Transglutaminase domain-containing protein (Ruminococcus): minibinder substitutions

The target is a transglutaminase domain-containing protein from Ruminococcus.

Target sequence: MRTNCRGLALLLASLLRKSGIKARHITCLPFEEPFNDCHVVVDCLLPSGQRIMLDPTQRLYYTDKNGAYVSLEKLRTMLINGEAPVPNADASYNGGAFSADDNIEYMTKNTLRFSRGKQYADGTDIENSELIPAEYPTDAFPESRRHIFTHNAELFWRM

Starting binder sequence: MTAEEDRELIDFVLELFREIVDEHPDLIDGIADFDDDDDDDEEEEILELLLRMFDEKIERYRRL

Computed backbone of the complex, before any changes:
């Protein structure tokens, strides 16, 4: 059952928030065609103060080589720098084989833009916002979508 | 200590999440996978139902 990553991420983020843990779903997007290709994951601030990306579609999270958790923002930085994150041992798809190489290849292309929007269930509704690197031109997108863009990564990732 | 607590929390939440998803696949299929419509009251109702089921699961696990 891998057909609804948005639904899974919405539920996981809402479960975390009902448990008192700051979490939100984030849409990961490419800056190449097809521009609407996407994967939705959870950006979570653990009670310890560490930030982690949780991918409920694949029961997946990453650590770096030192065992520190990898947030979605950190994952982007690692992939840009060619650093390999370490998946949890029990990552799976329906209890089957998981390929970290395939996920890393996909996410390398799909952590170039991020979208966050309305969050359900706990009143953390926010206006739609899309983080795009300043060096990437925005004229590749419909003009109706350009009002949501931001280059301010610090503000975008703030929880 | 906090790293061990984080791992236990992550494992617990992922297991609880999987349990709900496996028990209610029809409800999960009812949540839009790429529809970002602000007026989707049906999606919100499904989510609220699933969250109530989470609450019931959380209460059971808290009795460990």
């Amino acid at each position: 059952m891998r057909t609804n990553c948005r639904g899974l991420a919405l539920l996981l983020a809402s479960l975390l928030r009902k448990s008192g843990i700051k979490a939100r779903h984030i849409t990961c997007l490419p800056f190449e065609e097809p521009f609407n290709d996407c994967h939705v994951v959870v950006d979570c601030l653990l009670p310890s103060g560490q930030r982690i990306m949780l991918d409920p579609t694949q029961r997946l999270y990453y650590t770096d080589k030192n065992g520190a958790y990898v947030s979605l923002e950190k994952l982007r930085t690692m992939l840009i720098n060619g650093e390999a994150p370490v998946p949890n041992a029990d990552a799976s798809y329906n209890g089957g084989a998981f390929s970290a190489d395939d996920n890393i290849e996909y996410m390398t292309k799909n952590t170039l833009r991020f979208s966050r929007g309305k969050q359900y269930a706990d009143g953390t509704d926010i206006e739609n916002s899309e983080l795009i690197p300043a060096e990437y031109p925005t004229d590749a997108f419909p003009e109706s979508r350009r009002h949501i863009f931001t280059h301010n990564a610090e503000l975008f990732w703030r929880m | 200590m906090t790293a061990e607590e984080d791992r236990e929390l992550i494992d617990f939440v992922l297991e609880l999440f999987r349990e709900i998803v496996d028990e209610h696949p029809d409800l999960i299929d009812g949540i839009a996978d790429f529809d970002d419509d602000d007026d989707d009251d049906e999606e919100e109702e499904i989510l609220e139902l699933l969250l109530r089921m989470f609450d019931e699961k959380i209460e059971r696990y808290r009795r460990l």

Every structure and every effect on binding described here was computed by a prediction model; none was measured in a laboratory.

The first mutant carried leucine in place of Asp33, tyrosine in place of Asp38 and valine in place of Phe54. Together they were predicted to be harmful, so the starting design stayed the best. Asp33, in a loop, had touched the target's Asn4, and Leu33 lost that contact. Tyr38 gained one with the target's Leu10, and Val54, on helix 3, still met Leu15. Backbone hydrogen bonds from binder residues 28 and 31 to Asn4, and from 32 to Arg6, also disappeared. The three substitutions cannot be separated.

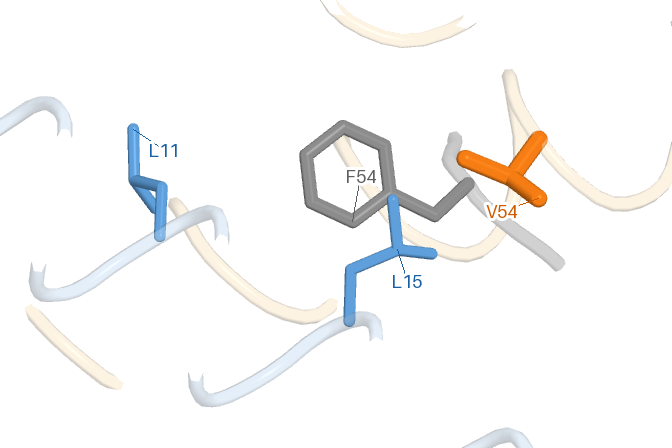
Valine in place of Phe54, with the target's Leu11 and Leu15; the old side chain is gray, the new one orange and the target's residues blue. Each close-up shows one of several predicted models, with close polar atoms joined by dashes; a bond that most other predictions lack is treated as absent in the text.

The next mutant had phenylalanine in place of Ile31, and was predicted to bind better, becoming the best design so far. Residue 31 sits in the loop after helix 2. Ile31 lay against the target's Gly7 while its backbone hydrogen-bonded to Asn4. Phe31 kept both contacts and added Leu10, probably because the larger, aromatic side chain covers more nonpolar surface.

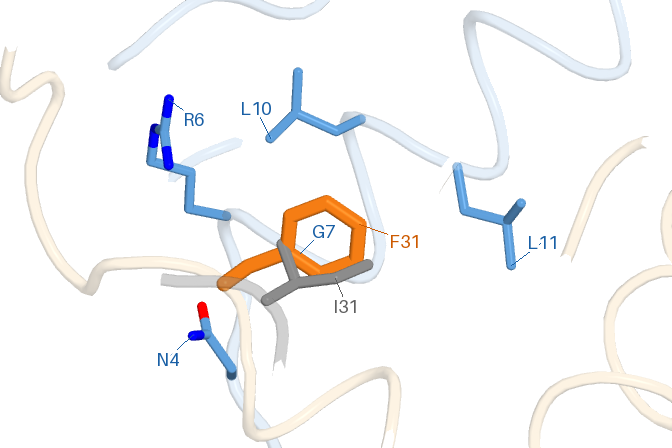
Phenylalanine in place of Ile31, with the target's Asn4, Arg6, Gly7, Leu10 and Leu11.

Three helix 3 substitutions followed in one mutant: tyrosine in place of Leu47, glutamine in place of Leu50 and asparagine in place of Leu51. Predicted affinity decreased sharply, and the mutant was dropped. The leucines had covered the target's Leu11, Ser14, Leu15, Lys18, Tyr120 and Ala121. The model could not place the mutant reliably, so its new contacts are unknown. A likely reason is that polar groups replaced nonpolar ones against a largely greasy surface, though the share of each substitution is unknown.

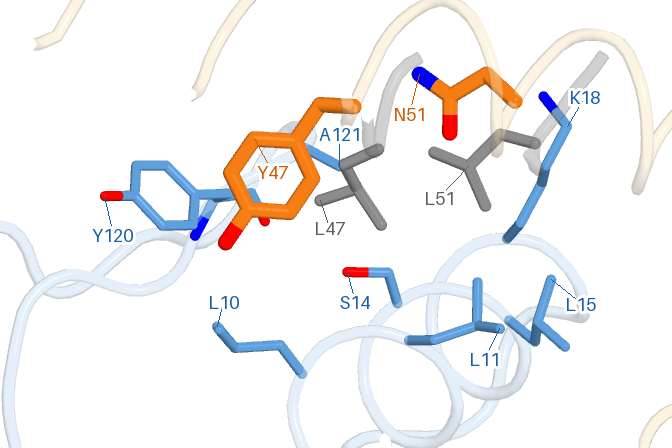
Tyrosine in place of Leu47 and asparagine in place of Leu51, laid onto the earlier design's pose, with the target's Leu10, Leu11, Ser14, Leu15, Lys18, Tyr120 and Ala121.

Tyrosine in place of Glu43, also on helix 3, was predicted to be very harmful, and Glu43 was kept. Glu43 formed a salt bridge with the target's Arg6 and a hydrogen bond with Tyr120. Tyr43 had only slight contact with Ser14 and Gln119. The loss of the negative charge that paired with Arg6 probably mattered most.

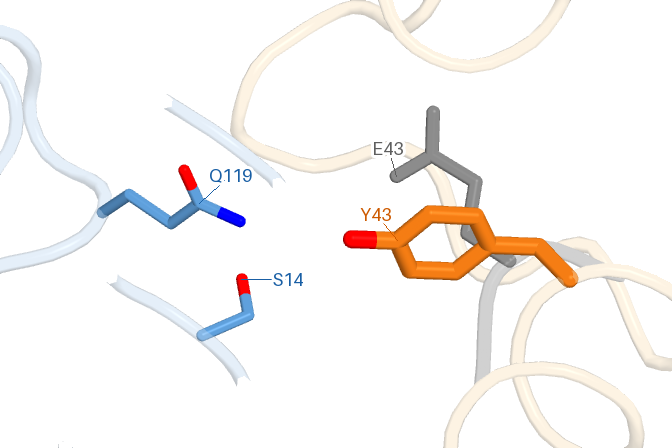
Tyrosine in place of Glu43, with the old binder laid onto the new pose and the target's Ser14 and Gln119.

Aspartate in place of Val13 was expected to hurt binding, and was not carried forward. Val13, on helix 1, rested against the target's Leu16, a contact Asp13 did not hold. A charged group is probably a poor match for this nonpolar spot.

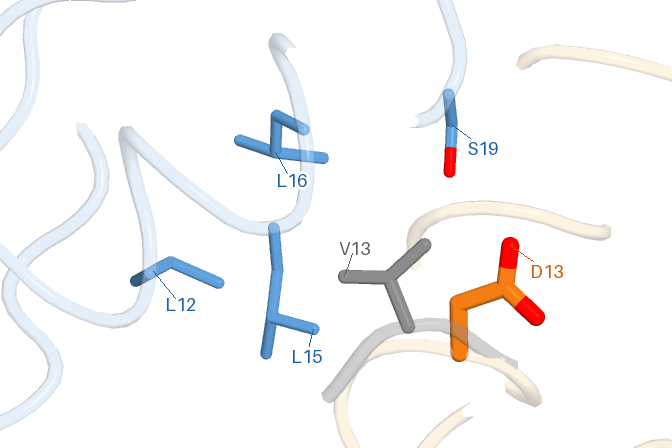
Aspartate in place of Val13, with the target's Leu12, Leu15, Leu16 and Ser19.

Valine in place of Ile28 was inferior by the score, leaving the best design unchanged. On helix 2, Ile28 was in contact with the target's Leu8, and Val28 only grazed it, as might be expected of a smaller side chain. Nearby backbone hydrogen bonds also shifted: those from residues 31 and 32 were lost, while residues 34 and 35 gained bonds to Arg6.

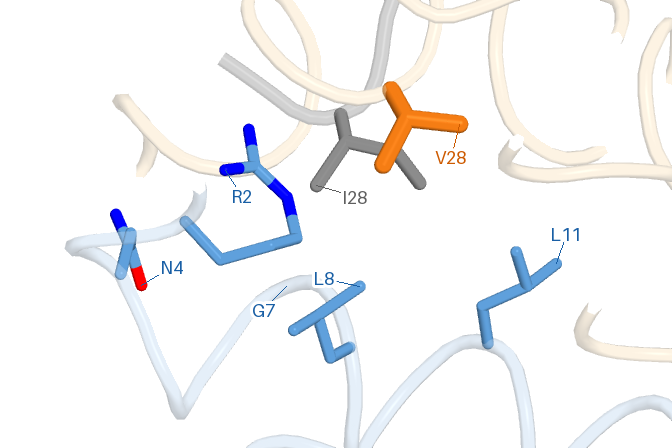
Valine in place of Ile28, with the target's Arg2, Asn4, Gly7, Leu8 and Leu11.

Another mutant combined leucine in place of Ile20, arginine in place of Glu43 and isoleucine in place of Leu50. It was predicted to bind worse and was set aside. Ile20 had made little contact to begin with, and Ile50 still met the target's Leu11. Arg43 lost the salt bridge with Arg6 and the contacts with Tyr120. Putting a positive charge where a negative one had faced Arg6 is a plausible cause, but the mutant does not isolate it.

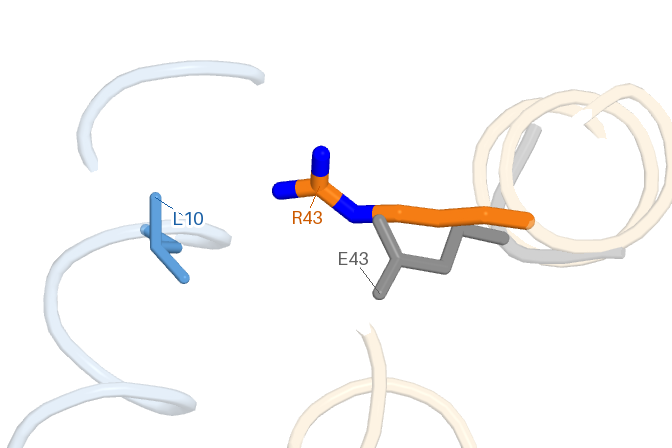
Arginine in place of Glu43, with the old binder laid onto the new pose and the target's Leu10.

Arginine in place of Leu9 was predicted to be very helpful, and this mutant became the best design so far. Leu9, on helix 1, had touched the target's Ile21 and Pro47. Arg9 gave up Pro47 but stayed against Ile21, and its side chain hydrogen-bonded to the backbone of Ser19. The long side chain probably suits this spot by offering both nonpolar length and a polar end.

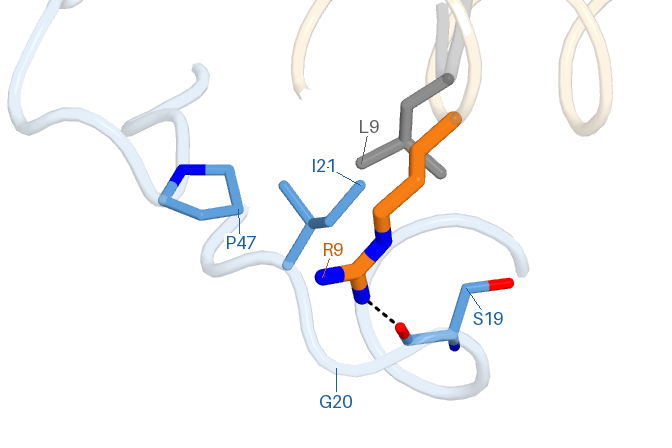
Arginine in place of Leu9, with the target's Ser19, Gly20, Ile21 and Pro47.

With Arg9 in place, tyrosine was substituted for Asp36, and predicted affinity decreased; Asp36 was retained. This loop residue had only brushed the target's Asn128. Tyr36 made more contacts, with Thr27, Leu29, Phe35 and Ser115, plus a backbone hydrogen bond to Arg6. The contacts do not explain the result.

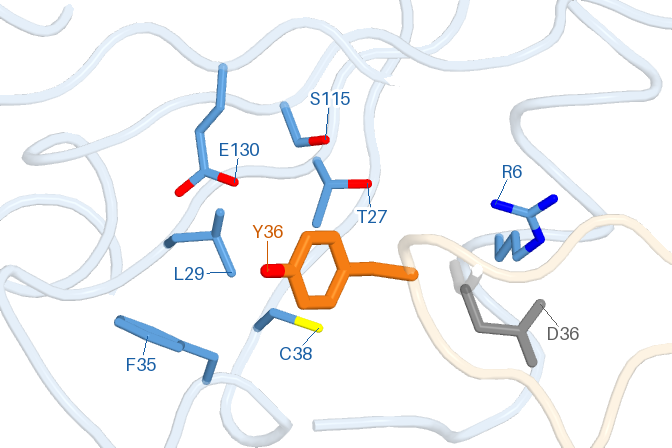
Tyrosine in place of Asp36, with the old binder laid onto the new pose and the target's Arg6, Thr27, Leu29, Phe35, Cys38, Ser115 and Glu130.

Phenylalanine in place of Arg7, tyrosine in place of Asp35 and phenylalanine in place of Glu43 came together in one mutant. It was expected to bind worse, and none of the three was adopted. Phe7 met the target's Tyr61 and Tyr69 more fully than Arg7 had. Asp35, however, had formed a salt bridge with Arg6 and hydrogen bonds with His25 and the backbone of Gly117, and Tyr35 held no contact. Phe43 still touched Tyr120 but could not pair with Arg6. Losing two negative charges near Arg6 may explain the drop, although the individual effects are not separated.

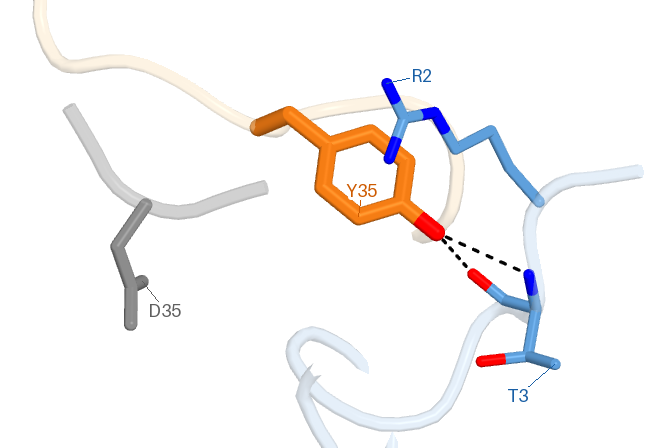
Tyrosine in place of Asp35, with the old binder laid onto the new pose and the target's Arg2 and Thr3.

Glutamate in place of Asp6 was predicted to be harmless, with no real change in affinity, so Asp6 stayed for the time being. At the start of helix 1, Asp6 touched the target's Leu46 and hydrogen-bonded to both the side chain and backbone of Ser48. Glu6, with the same charge and a slightly longer side chain, kept all of this and added Pro47.

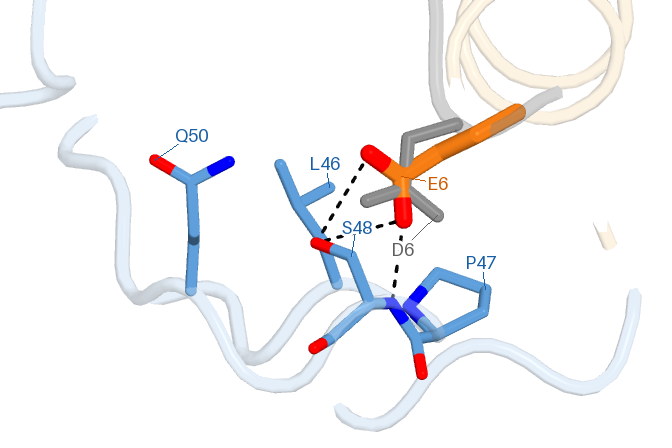
Glutamate in place of Asp6, with the target's Leu46, Pro47, Ser48 and Gln50.

Alanine in place of Glu44 was likewise about level with the best design, and was not taken up. Glu44, on helix 3, lay against the target's Tyr120, which Ala44 hardly reached. That contact apparently contributed little.

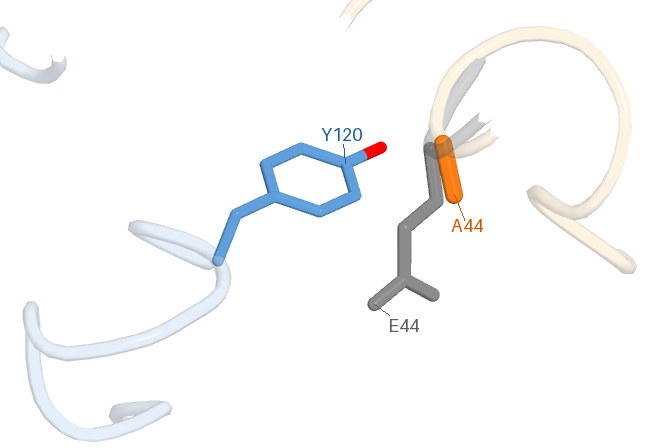
Alanine in place of Glu44, with the target's Tyr120.

Tyrosine in place of Phe31 was predicted to bind far worse, so Phe31 remained. Tyr31 still met the target's Gly7 and Leu10, but the backbone hydrogen bond to Asn4 was gone, as was the neighboring one from Ala32 to Arg6. The two side chains differ only by a hydroxyl, whose polarity may be unwelcome here.

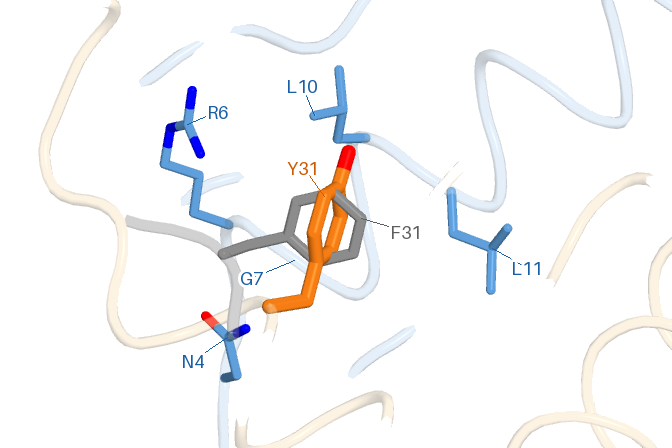
Tyrosine in place of Phe31, with the target's Asn4, Arg6, Gly7, Leu10 and Leu11.

Serine in place of Glu43 was expected to hurt, and was rejected. Ser43 was left with a faint contact to the target's Arg6 and none with Tyr120. Serine is short and uncharged, so it could not replace the salt bridge.

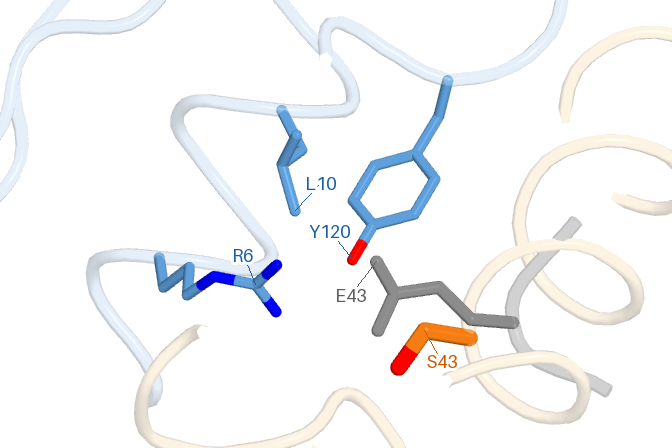
Serine in place of Glu43, with the target's Arg6, Leu10 and Tyr120.

Asparagine in place of Asp6 left predicted affinity about the same, and Asp6 was kept again. Asn6 retained the hydrogen bond to the target's Ser48 side chain, lost the one to its backbone, and exchanged Leu46 for Pro47. A negative charge does not seem essential at this position.

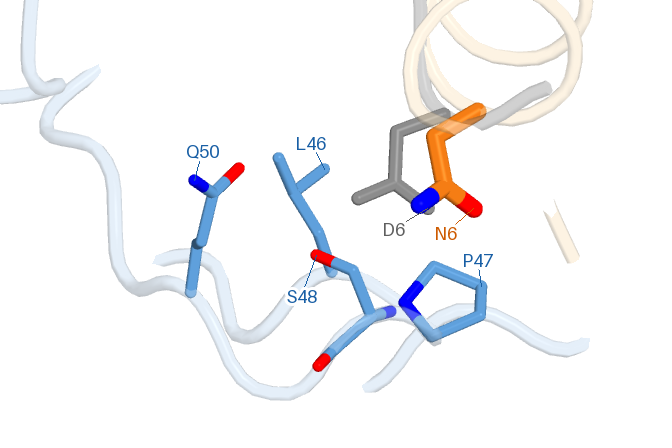
Asparagine in place of Asp6, with the target's Leu46, Pro47, Ser48 and Gln50.

A further mutant joined glutamate in place of Asp6, glutamate in place of Arg18 and histidine in place of Asp40. It was superior by the score and became the best design so far. Glu6 made the same contacts as when tested alone, where it had been neutral, and residue 40 only skimmed the target's Tyr120 before and after. The clearest change was on helix 1: Arg18 had sat near the target's Arg59, like charge against like, whereas Glu18 formed salt bridges with Arg2 and Arg59. That exchange of charge is the likeliest source of the gain, but it was never tested alone.

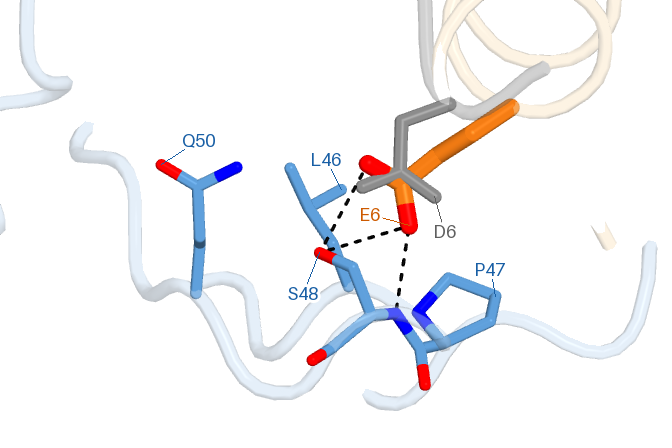
Glutamate in place of Asp6, with the target's Leu46, Pro47, Ser48 and Gln50.

Tyrosine in place of Asp36 was then tried on this new background, and was predicted to be harmless, neither gaining nor losing; it was not kept. This time Tyr36 hydrogen-bonded to the target's Ser115 and Glu130 and touched Asn128 and Ile148. The added contacts brought no predicted benefit, for reasons they do not reveal.

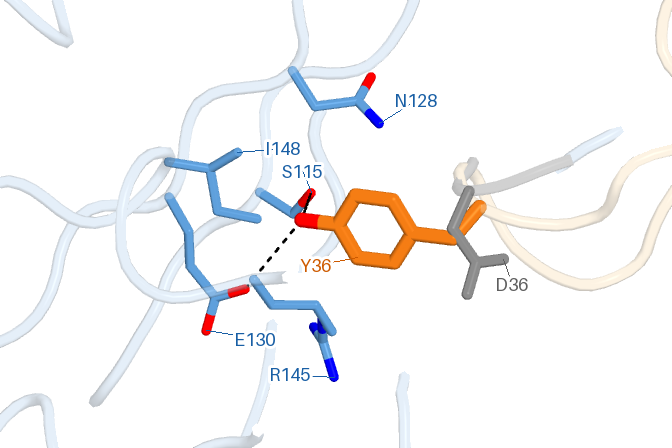
Tyrosine in place of Asp36, with the target's Ser115, Asn128, Glu130, Arg145 and Ile148.

Threonine in place of Asp55 also made no appreciable difference to predicted affinity, and Asp55 stayed. Near the end of helix 3, Asp55 had formed a salt bridge with the target's Lys18, and uncharged Thr55 barely met that residue. This salt bridge seems to have been worth little.

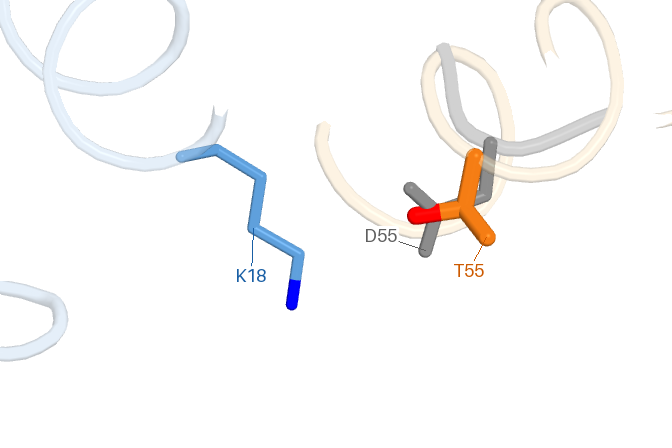
Threonine in place of Asp55, with the target's Lys18.

The best design overall was therefore the mutant with Glu6, Glu18 and His40, which also carried Arg9 and Phe31 from earlier steps. It was predicted to bind far better than the starting design.

Final binder sequence: MTAEEERERIDFVLELFEEIVDEHPDLIDGFADFDDDDDHDEEEEILELLLRMFDEKIERYRRL

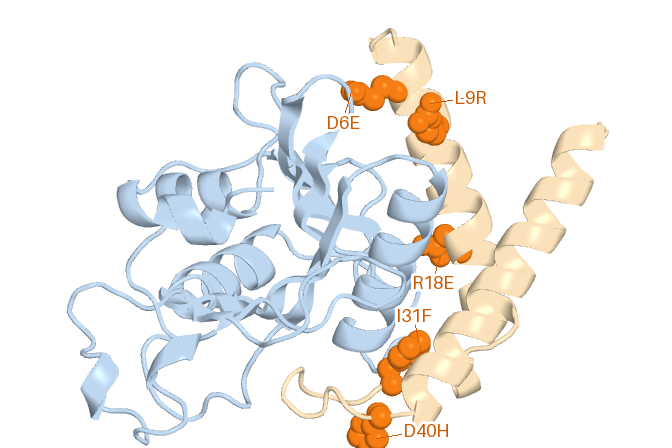
The whole final complex, with the target in pale blue, the binder in pale orange and the side chains that differ from the start as orange spheres.

For this target, the predictions favor a binder that joins a nonpolar core to a few well-placed charges. Helix 1 needs a nonpolar residue at 13, facing the target's leucines, and a long arginine at 9, near Ser19 and Ile21. Residue 28 favors isoleucine over the smaller valine, and residue 31 favors phenylalanine over both isoleucine and tyrosine. Leucines at 47, 50 and 51 also look important, though their polar replacements were tested only together.

Glutamate at 43 is the best-supported charge: tyrosine and serine each hurt on their own, and arginine and phenylalanine appeared only in mutants that did worse. Its partner, the target's Arg6, also pairs with Asp35, which is probably worth keeping. Glutamate at 18 probably helps by facing Arg2 and Arg59. Positions 6, 44 and 55 tolerated the changes tried, so not every polar contact counts equally. What to avoid is a charge in the leucine-lined groove, loss of the negative charge facing Arg6, and the assumption that more contacts mean tighter binding: tyrosine at 36 added several and was never predicted to help.